User: How can a binder grip a surface where acidic side chains sit among exposed hydrophobic ones, so that covering the greasy parts risks burying charge? The target is a colicin immunity domain-containing protein from Gammaproteobacteria, and the binder is a nanobody, numbered sequentially rather than by an antibody scheme.

Target: MSVLLLRFAKSFAVGRLSAVVFSEAYIELWKIARDKGLLFADAPVLSECLSSIFCAADMYCGDDELREEYEFNDEQLRSEVFRVLQVVESN

Starting binder: QVQLQESGGGLVQAGGSLRLSCAASGRTDTIQKIGWFRQAPGKEREFVATVGQASGIIVYADFVKGRFTLSRDNAKNMVYLQMNSLKPEDTAVYYCGARAKIIVGGEIRLALYWGQGTQVTVSS

This is the structural model for those sequences.
């Protein structure tokens, strides 16, 4: 599951899918993986990466009228996911 | 569809405390974010505090400055706002608000739900 989540996040970061589809799917997949204990054995850096992406997706709002100032738009979410993925590759 | 019911408002002296409660019912499984907003007379409604339902991350408006604390009881579908060190400028109608995900024609959309509001009055 962790490799699948990581590959999915990489696909989003490079522009293969929209922010709304990514955020919805990633949140659900991450919750399923957590609840079934499929993330238990992840190294700390990978675990932190996947949870940081989950938190970023939860802070996403695609509706310009409903988005709060602290939330991400499409480009901000994509940039944040890219940033978090770079941390994993550097360590 | 989500229903929100506030309680706990009232009159308090400056420096006092109040605890607001919000009971959520209906399709609460669709809620993305839930929290508190306020509207003073002649002003626009402003964000006070919200919690992301999936992450548990709480965000406060800058003016809160640690005076208010949002908490929740997921088993009871309750969200609370503990308000301490109240000031006259905190006088407003406080609303429980939720942003929920709905599916319309196979597409994900967002809907806002509001409670009726509860009056908080802080006297000098």

Reply: The target presents carboxylates at E24, D58, E68 and E71 alongside F54, C55, M59, L66 and Y70. The starting binder lays CDR2 across target F54, C55, D58 and Y70, while CDR1 and CDR3 supply positive charges. All structures and binding outcomes here are computational estimates, and none has been measured.

User: Comparing each mutant with the running best, what does R99K in the binder's CDR3 do?

Reply: It ranks about the same, so the starting design stays. Lysine keeps arginine's salt bridge to target E71 and hydrogen bond to the L66 backbone. Contact with target C61 goes, while binder K33 gains hydrogen bonds to the target backbone at D58 and Y60.

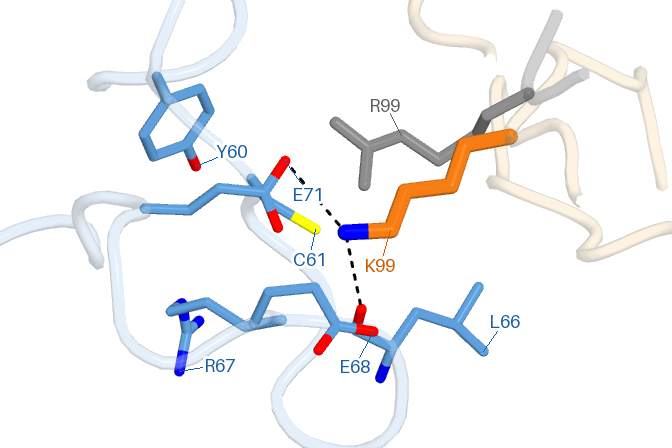
R99K, with the old side chain gray, the new one orange, and target residues including C61, L66 and E71 blue. Throughout, dashed lines are the polar contacts of just the one model drawn; the text goes by what most predictions agree on, which may be fewer bonds.

User: What about S55D in CDR2?

Reply: This mutation is predicted to impair binding. The serine rests against target F54 and hydrogen-bonds to D58, whereas the mutant cannot be placed reliably. A carboxylate beside D58 would plausibly be repelled.

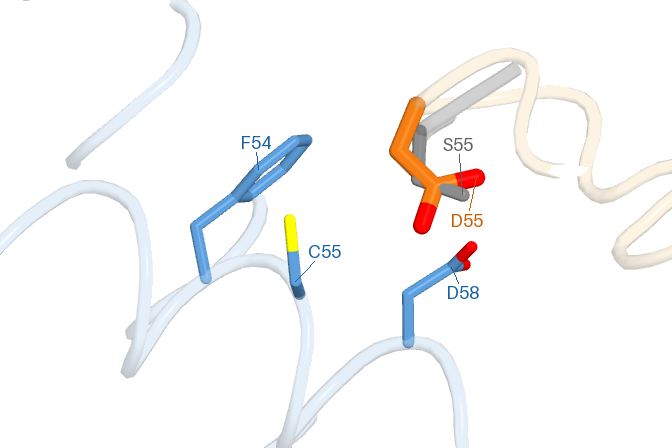
S55D laid onto the earlier design's pose, near target F54, C55 and D58.

User: And the opposite charge, S55R?

Reply: It also ranks worse, with no dependable pose. Since neither charge helps, serine's small size and hydrogen bonding to target D58 may be what matters.

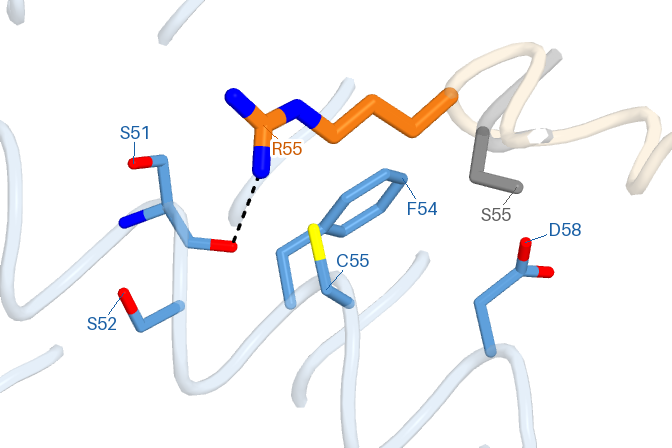
S55R beside target F54, C55 and D58.

User: How does V59F in CDR2 fare?

Reply: Predicted binding is essentially unchanged, and valine stays. Phenylalanine keeps the contact with target Y70 and also reaches target M59, without evident benefit.

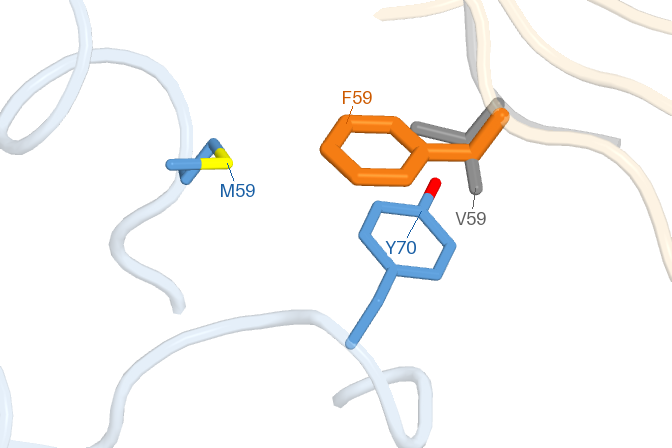
V59F with target M59 and Y70.

User: What if G52K and S55D come together in CDR2?

Reply: The pair is computed to be unfavorable. Binder G52 only grazes target D58 beforehand, and the mutant's placement is uncertain. S55D already ranks worse alone, so the lysine's own effect is unclear.

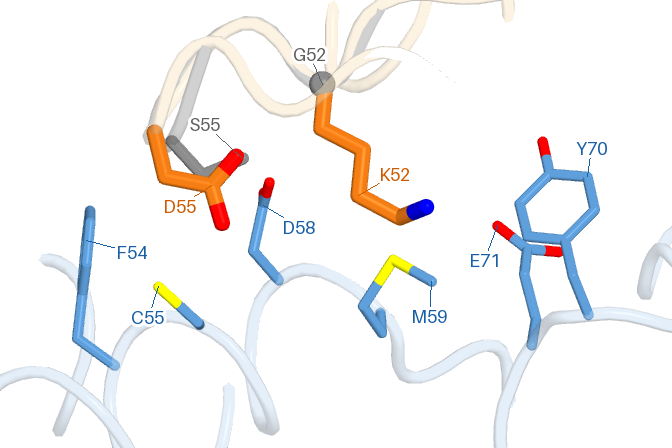
G52K and S55D laid onto the earlier design's pose, near target F54, D58, Y70 and E71.

User: What does I57V in CDR2 do?

Reply: It ranks better and becomes the running best. Isoleucine sits against target C55, which the shorter valine only brushes. Removing a methyl group may let the loop settle more comfortably.

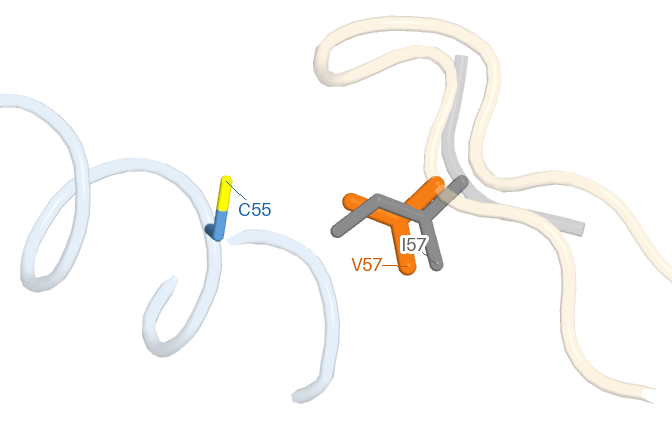
I57V beside target C55.

User: And A54I in the same loop?

Reply: It is expected to reduce affinity sharply. Alanine lies against target F54, and the mutant has no trustworthy pose. A branched side chain may simply not fit there.

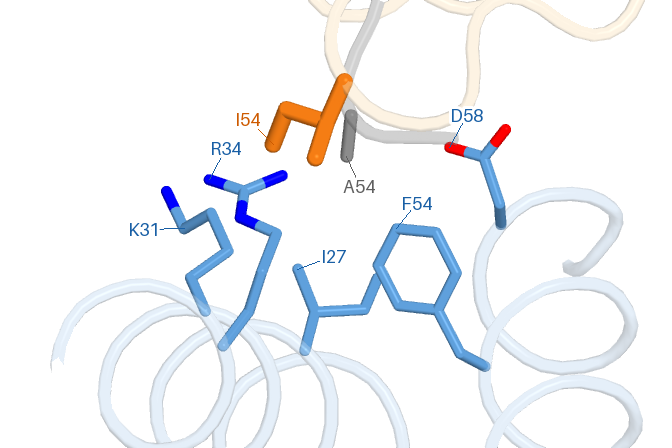
A54I with target I27, R34, F54 and D58.

User: What about Q32N in CDR1 with Q53M in CDR2?

Reply: Together they are predicted to improve binding, and both are carried forward. Binder position 32 trades a hydrogen bond to the target's Y60 backbone for a glancing contact with D58, which position 53 skims before and after. Binder F37 newly meets target E68. These contacts do not clearly explain the gain, and neither mutation can be credited alone.

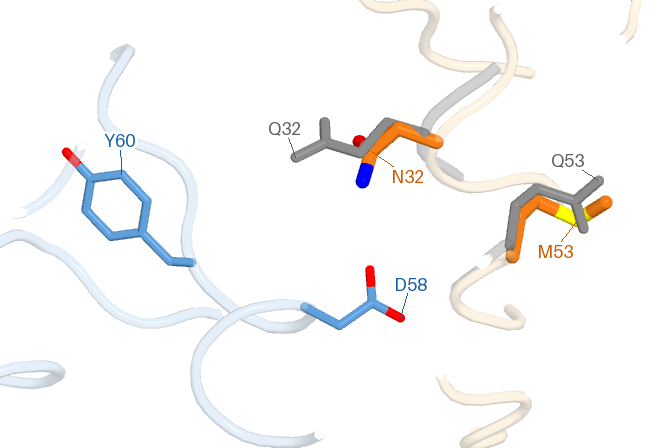
Q32N and Q53M near target D58 and Y60.

User: What happens with V57I on this background?

Reply: The reversal ranks far worse. Valine now touches target C55 and M59, while isoleucine keeps only C55, and binder S55 loses its own contact with C55. This supports the idea that extra bulk disturbs how the loop sits.

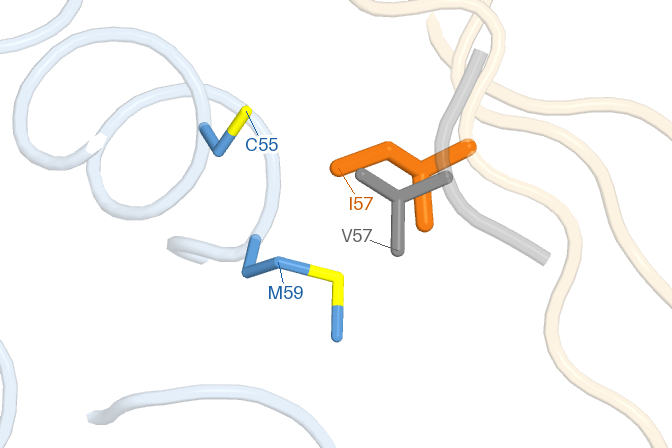
V57I with target C55 and M59.

User: How about R99M?

Reply: It is computed to be strongly unfavorable, and no reliable pose emerges. Methionine's side chain cannot reproduce arginine's salt bridge to target E71 or its hydrogen bond to the L66 backbone. Given that lysine is tolerated earlier, positive charge seems to be the important feature.

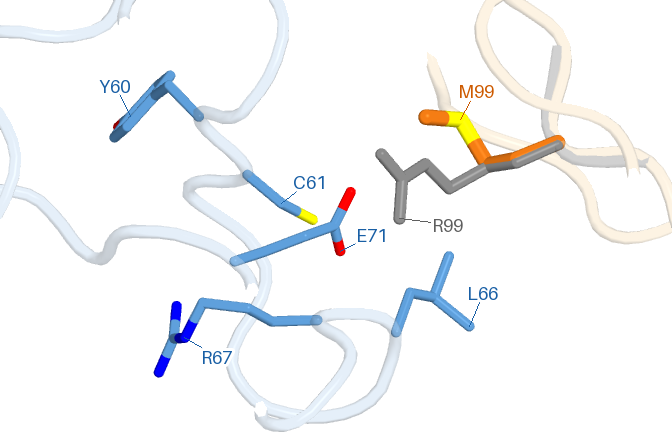
R99M laid onto the earlier design's pose, near target C61, L66 and E71.

User: And L112T in CDR3?

Reply: A large loss of affinity is expected. Leucine makes a hydrophobic contact with target L66, which the shorter, more polar threonine probably covers poorly, although the mutant's pose is too uncertain to confirm this.

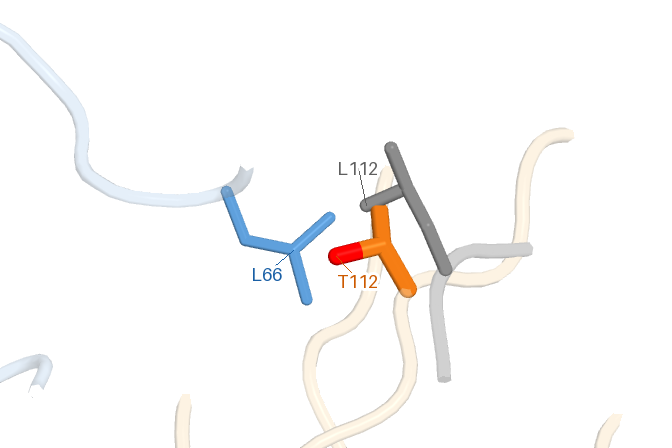
L112T beside target L66.

User: What does G52Y do?

Reply: It is expected to enhance affinity and joins the running best. Where glycine scarcely reaches target D58, tyrosine lies against D58, M59, Y70 and E71 and hydrogen-bonds to E71. Its ring apparently fills vacant space while its hydroxyl satisfies a carboxylate.

Nearby, binder K33 gains a salt bridge to target E68 as binder F37 loses touch with it. Binder S55 gains contact with target F54, and binder T50 switches from hydrogen bonding to packing against target Y70.

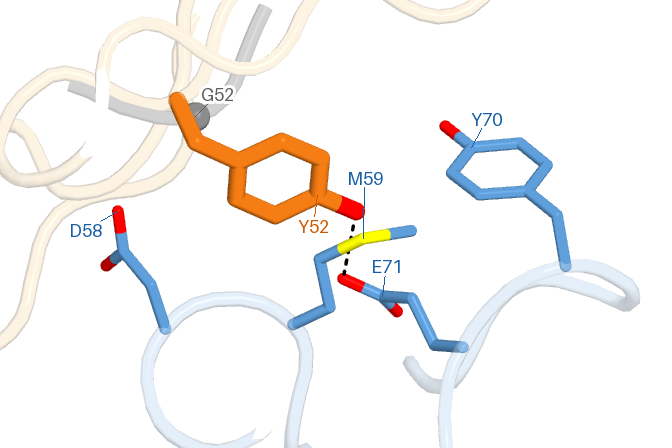
G52Y among target D58, M59, Y70 and E71.

User: And Y52A from there?

Reply: That mutant ranks far worse. Alanine only grazes target D58 and M59 and gives up Y70 and E71, while binder V57 loses target M59. Binder T50 regains its hydrogen bond to target Y70, evidently without compensating. Merely replacing glycine seems insufficient.

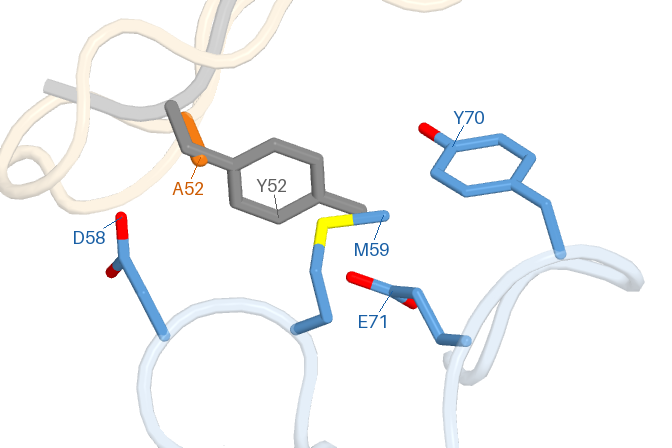
Y52A with target D58, M59, Y70 and E71.

User: What does V59F do with binder Y52 in place?

Reply: Here it is predicted to impair binding. Phenylalanine again touches target M59 and Y70, but binder K33, F47 and T50 lose contacts with Y70. With the tyrosine nearby, there may no longer be room for a ring that is neutral in the starting design.

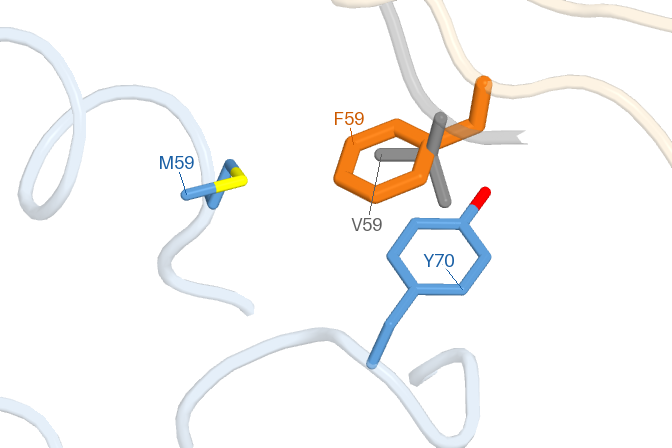
V59F beside target M59 and Y70.

User: What about V59T together with I108G in CDR3?

Reply: The combination is computed to be highly unfavorable. Threonine still meets target Y70, but glycine loses isoleucine's contact with target E24. Binder V57 also leaves target M59, and binder T50 reverts from packing to hydrogen bonding with target Y70. Lost nonpolar surface is a plausible cause, at either position or both.

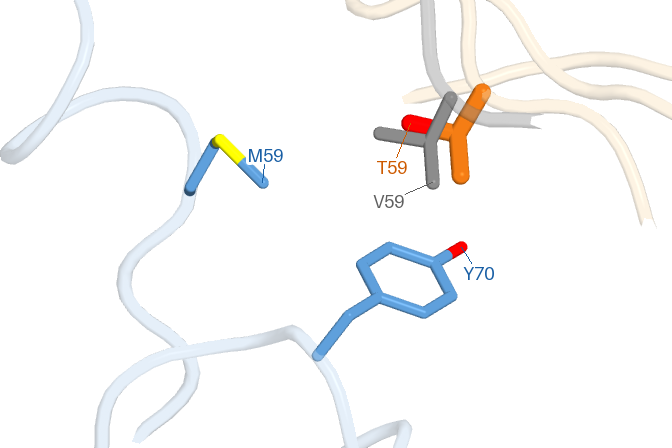
V59T with target M59 and Y70.

User: How do M53Q and S55T fare together?

Reply: They rank much worse. Threonine retains serine's contacts with target F54, C55 and D58, while position 53 loses its faint touch on D58. Binder K33 and T50 lose contacts with target Y70, and binder V57 with target C55. The loop may shift, but the responsible mutation cannot be singled out.

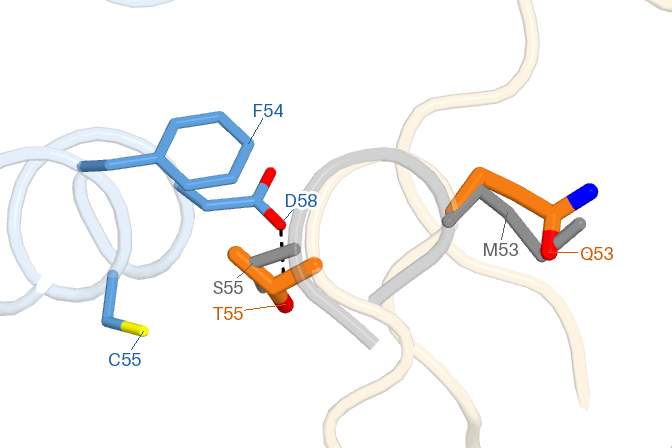
M53Q and S55T near target F54, C55 and D58.

User: And K101R in CDR3?

Reply: It is expected to reduce affinity, so lysine stays. Arginine keeps the salt bridge to target E24 and adds packing against it, leaving the result unexplained by the contacts.

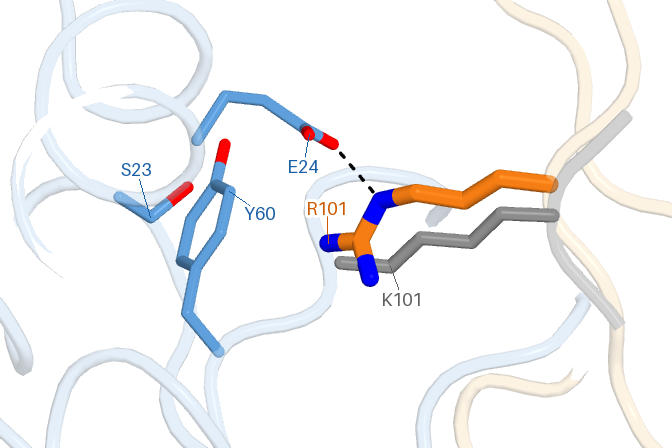
K101R with target S23, E24 and Y60.

User: Which design is best overall?

Reply: The one carrying Q32N, G52Y, Q53M and I57V, which ranks far better than the start and has a confidently predicted interface.

Final binder: QVQLQESGGGLVQAGGSLRLSCAASGRTDTINKIGWFRQAPGKEREFVATVYMASGVIVYADFVKGRFTLSRDNAKNMVYLQMNSLKPEDTAVYYCGARAKIIVGGEIRLALYWGQGTQVTVSS

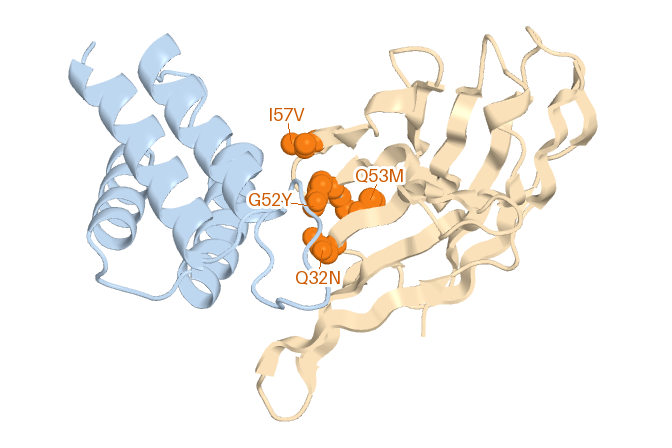
The final complex, with the target pale blue, the binder pale orange, and side chains that differ from the start as orange spheres.

User: What does this target want from a binder?

Reply: The predictions favor a CDR2 with one large anchor among compact neighbors. Tyrosine at binder position 52 spans target D58, M59, Y70 and E71. Around it, they favor alanine at 54 against target F54, serine at 55 hydrogen-bonding to target D58, valine at 57 against target C55 and M59, and valine at 59 joining binder F47 and T50 at target Y70.

The preferred design also answers the target's acids with positive charge: binder K33 for E68 and E71, arginine or possibly lysine at 99 for E71, and lysine at 101 for E24. Binder L110 and L112 give target L66 hydrophobic cover, and binder I108 rests against target E24, though its separate contribution is unknown.

The predictions argue against charge at binder position 55, extra bulk at 54 or 57, and a ring at 59 once Y52 is present. They also disfavor shrinking Y52, neutralizing 99, arginine at 101 and a small polar residue at 112.